Interviewer: What surface does the binder cover?

Designer: A mostly helical stretch of an OmpH family outer membrane protein from Hymenobacteraceae, where aromatic and aliphatic side chains lie among charged and polar ones. The structures and binding effects we discuss are all computed, and none is measured.

Interviewer: The target sequence is: MLLLSLFLVSNLSQAQTPITQVHKAADKLTREMVSVLQLNEADAVQLYKYNRERFTKLATLQQQAAQLTQRQEDLKRSQLEQEYHERIFRILNAQQYVQYKRFKESRREFTQPTQVMASLGR

The starting binder, a 68-residue minibinder, is: MSEEVRKILEEVKAKTDDILDDLYEAAAITRDKDPDGTDEEAVEEFFAIMSMIMKVQNLKLMVIDLLN

How do they meet?

Designer: The binder's first helix lies against the target from Phe89 to Lys104. Its second runs from target Phe89 past Gln82 toward Arg71.

Interviewer: The first trial is A28F, in the first helix, where the alanine rests against target Ala94. What happens?

Designer: Computed binding drops sharply, and the variant has no reliable placement on the target. The helix probably sits too close here to fit a phenyl ring. The starting design remains the parent, meaning the best so far.

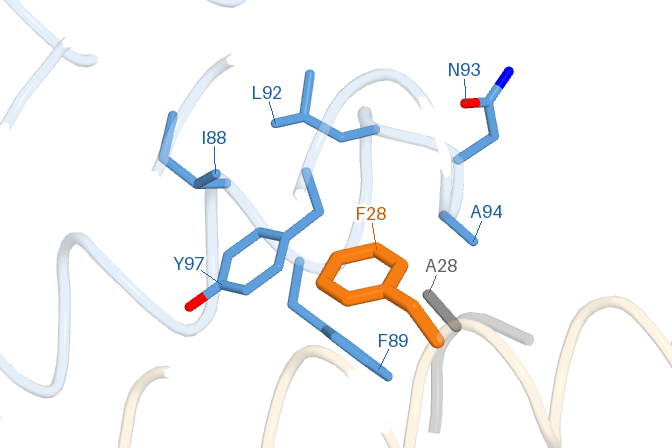
A28F near target Phe89, Ala94 and Tyr97, with the old side chain gray, the new one orange and target residues blue. These views use one predicted model apiece and draw its polar contacts as dashes; the discussion ignores those that don't recur across predictions.

Interviewer: Binder Asp22 forms a salt bridge with target Lys101. What does D22N do?

Designer: The prediction hardly moves, so the parent stays. Asparagine hydrogen-bonds to the same lysine, which suggests a neutral polar partner is enough here.

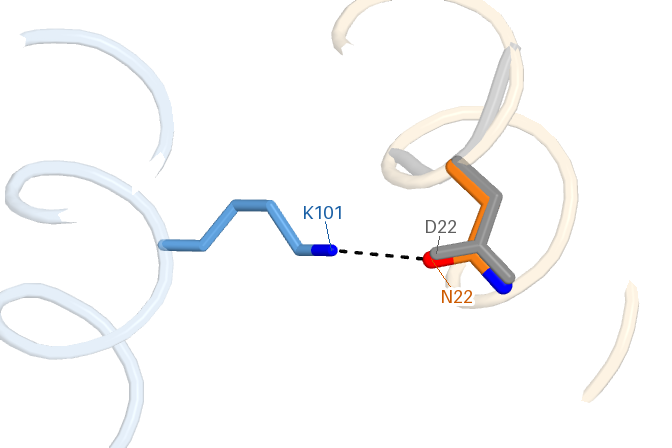
D22N beside target Lys101.

Interviewer: And Y24W? That binder tyrosine lies against target Phe89 and Tyr97.

Designer: It comes out behind in the prediction, with no dependable binding arrangement. Tryptophan is still aromatic, but its larger ring system may not fit between those target rings.

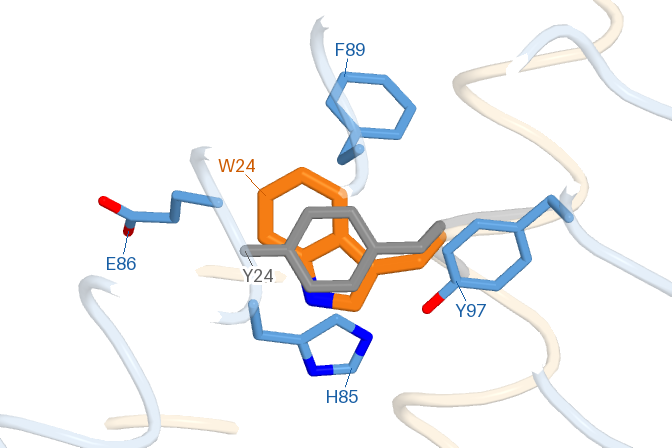
Y24W overlaid on the parent's pose, with target His85, Glu86, Phe89 and Tyr97.

Interviewer: F47N changes a second-helix residue that has no consistent contact with the target.

Designer: The modelled interaction gets stronger, and this becomes the parent. Asn47 makes no lasting contact either, though binder Glu25 now leans on target Lys101. The effect may be indirect, as the contacts don't clearly explain it.

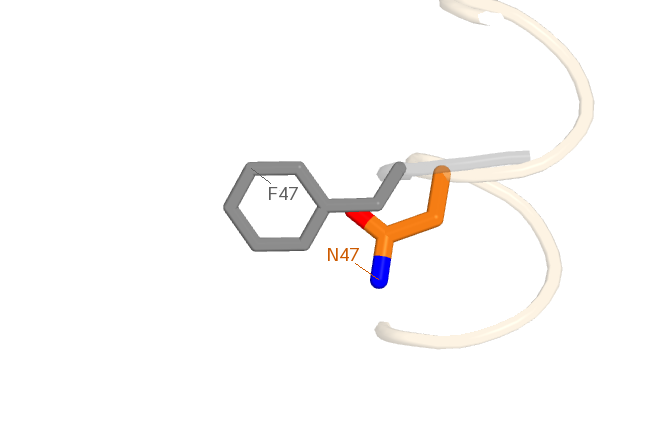
F47N, with no target residue close enough to draw.

Interviewer: Binder Arg31 touches target Phe89 and hydrogen-bonds to the backbone of Phe89 and Leu92. How does R31H fare?

Designer: It falls far behind in the prediction, and how it would dock is uncertain. Arginine's long arm can lie along a ring while its tip donates hydrogen bonds to backbone carbonyls. Histidine is probably too short to do both.

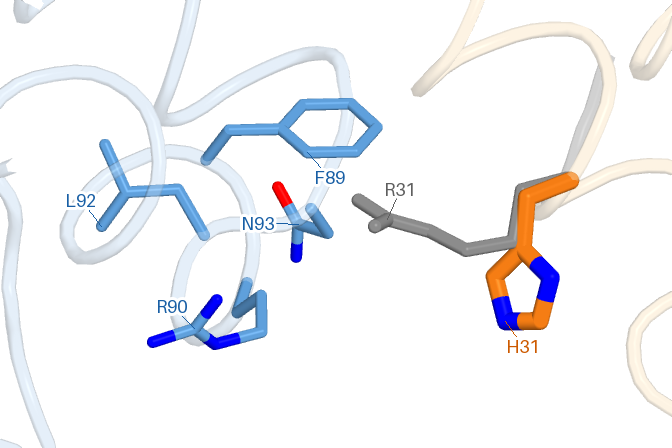
R31H overlaid on the parent's pose, with target Phe89, Arg90, Leu92 and Asn93.

Interviewer: What about E25M? The binder's glutamate lies against target Tyr97, Val98 and Lys101, and pairs with that lysine's charge.

Designer: Computed binding goes down. Methionine touches target Ala94, Tyr97 and Val98 but cannot form the salt bridge, and binder Asp21 and Asp22 lose theirs too. Binder Leu61 gains contact with target Gln79 and Gln82, but that apparently doesn't make up for the lost charge pairs.

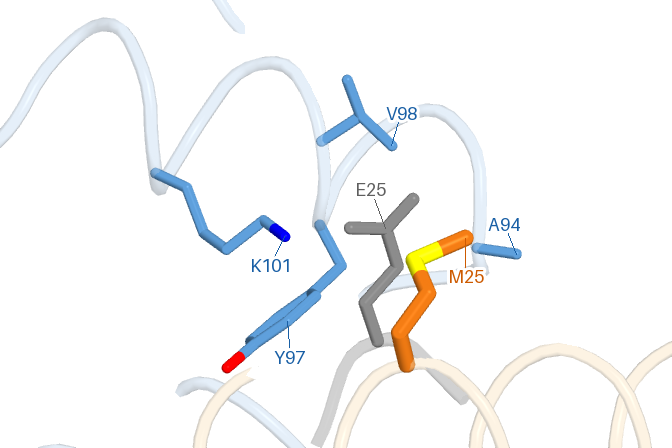
E25M among target Ala94, Tyr97, Val98 and Lys101.

Interviewer: And E25D, replacing that same glutamate?

Designer: The modelled interaction gets much weaker. Aspartate keeps the salt bridge to target Lys101 but no longer reaches Tyr97 or Val98. Binder Asp21 switches its pairing from target Lys104 to Lys101, and binder Asp22 loses its bridge. Taken together, these variants suggest the position needs both length and charge.

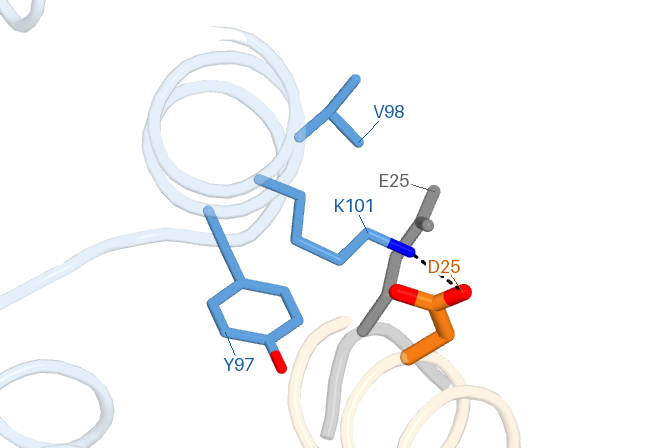
E25D with target Tyr97, Val98 and Lys101.

Interviewer: A28P returns to the binder alanine that touches target Ala94.

Designer: The prediction puts it far behind, without a trustworthy docked position. Proline lacks the backbone NH that a helix uses for hydrogen bonding, so it may distort this segment. With the phenylalanine result, that points to a small residue that suits a helix.

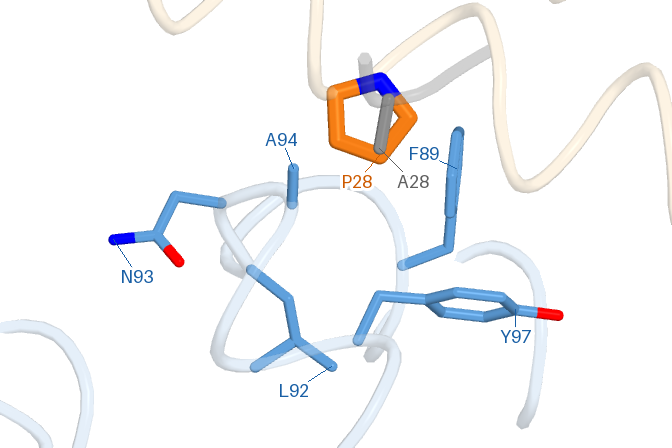
A28P near target Phe89, Leu92, Ala94 and Tyr97.

Interviewer: Binder Asp21 rests on target Lys101 and forms a salt bridge with Lys104. What comes of D21H?

Designer: A large fall in computed binding, and the complex becomes too uncertain to read contacts from. Histidine is bulkier and lacks the negative charge, so it is probably a poor match for those lysines.

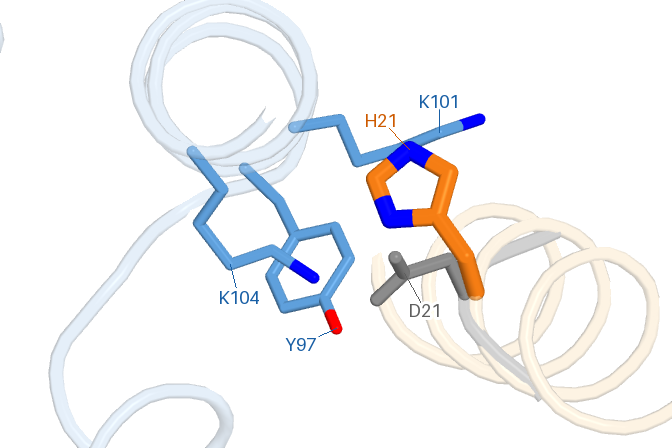
D21H overlaid on the parent's pose, with target Tyr97, Lys101 and Lys104.

Interviewer: Late in the second helix, Ile64 sits against target Asp74 and Leu75. What does I64V give?

Designer: A weaker modelled interaction. Valine touches the same residues, while the distant contact between binder Glu25 and target Lys101 loosens. Being a carbon smaller, valine may fill the space less well, although the contacts alone don't establish that.

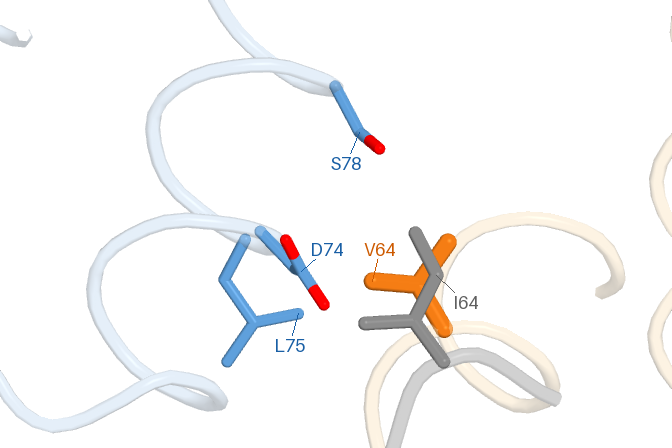
I64V against target Asp74, Leu75 and Ser78.

Interviewer: L20K is in the first helix, at a leucine that doesn't regularly touch the target.

Designer: This one comes out ahead in the prediction and takes over as parent, carrying F47N along. Lys20 hydrogen-bonds to target Gln82. Binder Gln57 gains a hydrogen bond to target Ser78 and binder Leu61 meets target Leu75, while binder Glu25 and Ile29 give up some packing. A long side chain with a polar tip plausibly reaches a partner that leucine cannot use.

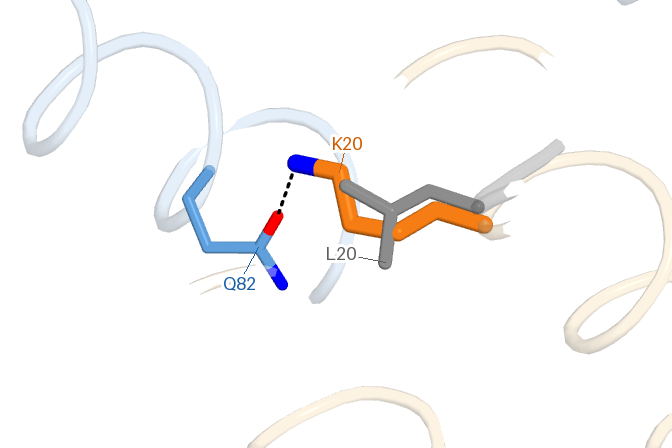
L20K beside target Gln82.

Interviewer: How about E45L, at a second-helix glutamate with no stable target contact?

Designer: Computed binding is essentially unchanged, and the parent stands. Leucine doesn't engage the target either, which probably explains why such different chemistry matters so little.

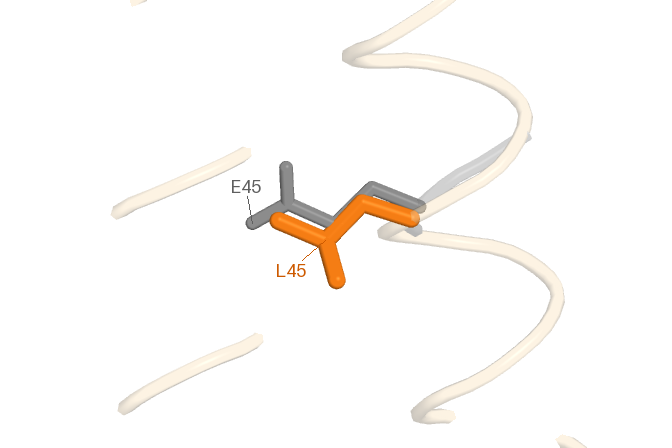
E45L, with no target residue near enough to show.

Interviewer: Binder Gln57 hydrogen-bonds to target Ser78 and lies against Gln82. What follows from Q57S?

Designer: It comes out behind in the prediction. Serine hydrogen-bonds to Gln82, but the Ser78 bond is gone. Elsewhere, binder Asp21 loses a hydrogen bond to target Tyr97, while binder Glu25 regains contact with that ring. Glutamine's length likely lets it span Ser78 and Gln82 as serine cannot.

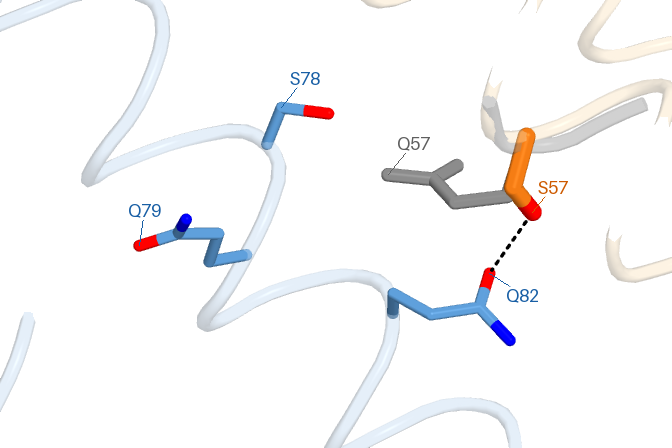
Q57S with target Ser78, Gln79 and Gln82.

Interviewer: M54K replaces a second-helix methionine that makes no persistent contact with the target.

Designer: Computed binding goes up, so it joins F47N and L20K in the parent. Lys54 has no persistent contact either, though binder Glu25 settles back against target Tyr97. Target Glu86 is nearby, so longer-range charge attraction could contribute, but no salt bridge is seen.

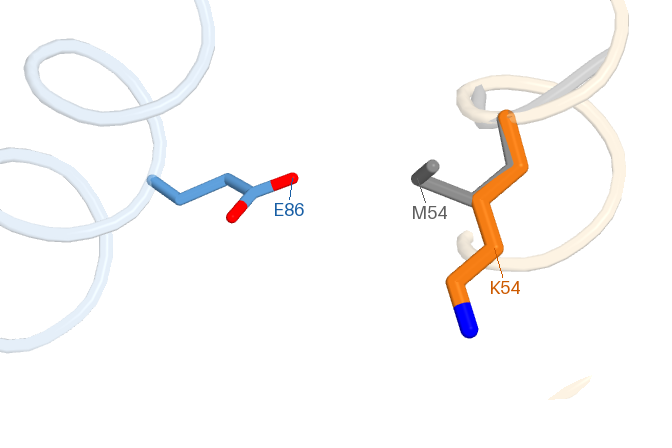
M54K near target Glu86.

Interviewer: What does D22E do to the binder aspartate paired with target Lys101?

Designer: The modelled interaction stays about level, and the change isn't kept. Glutamate forms the same salt bridge. As asparagine also serves, the flexible lysine seems to accommodate several polar partners.

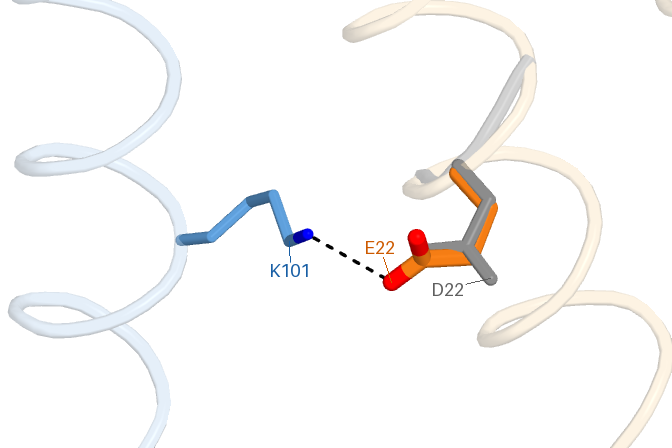
D22E beside target Lys101.

Interviewer: And T38E, in the loop between the binder's helices, where threonine has no sustained target contact?

Designer: It roughly ties with the parent in the prediction and isn't carried forward. The glutamate also stays clear of the target, so its charge presumably has little to act on.

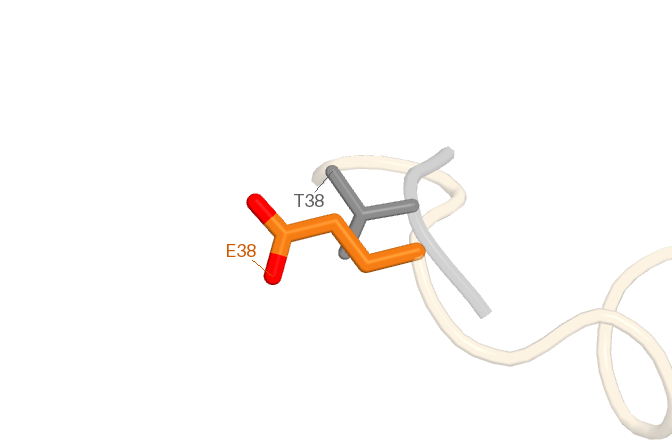
T38E, with no target residue within drawing range.

Interviewer: Which design is best overall?

Designer: L20K+F47N+M54K. It comes out far ahead of the start in the prediction, with a confidently modelled interface. Its sequence is: MSEEVRKILEEVKAKTDDIKDDLYEAAAITRDKDPDGTDEEAVEEFNAIMSMIKKVQNLKLMVIDLLN

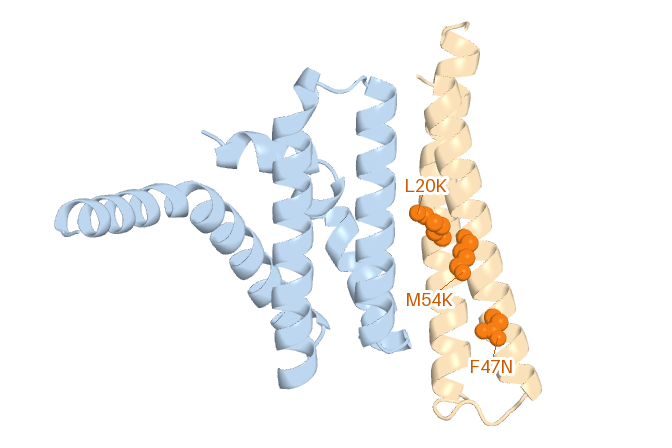
The final complex, with the target pale blue, the binder pale orange and the L20K+F47N+M54K side chains as orange spheres.

Interviewer: So what does this target want from a binder?

Designer: The predictions favor a close fit around target Phe89, Ala94 and Tyr97: tyrosine at binder position 24, alanine at 28, and arginine at 31 reaching the target's backbone. Binder Ala27, Phe46 and Met50 also surround Phe89, though no trial tests them.

Facing target Lys101 and Lys104, they favor aspartate at binder position 21 and glutamate at 25, while 22 accepts aspartate, glutamate or asparagine. Near target Ser78 and Gln82, long polar side chains do well, namely binder Lys20 and Gln57. Against target Leu75, isoleucine is preferred to valine at binder position 64. Outside the direct contacts, asparagine at 47 and lysine at 54 are favored for less certain reasons.

The predictions argue against extra bulk at binder positions 24 and 28, proline at 28, removing the negative charge at 21 or 25, and shortening the side chain at 25, 31, 57 or 64.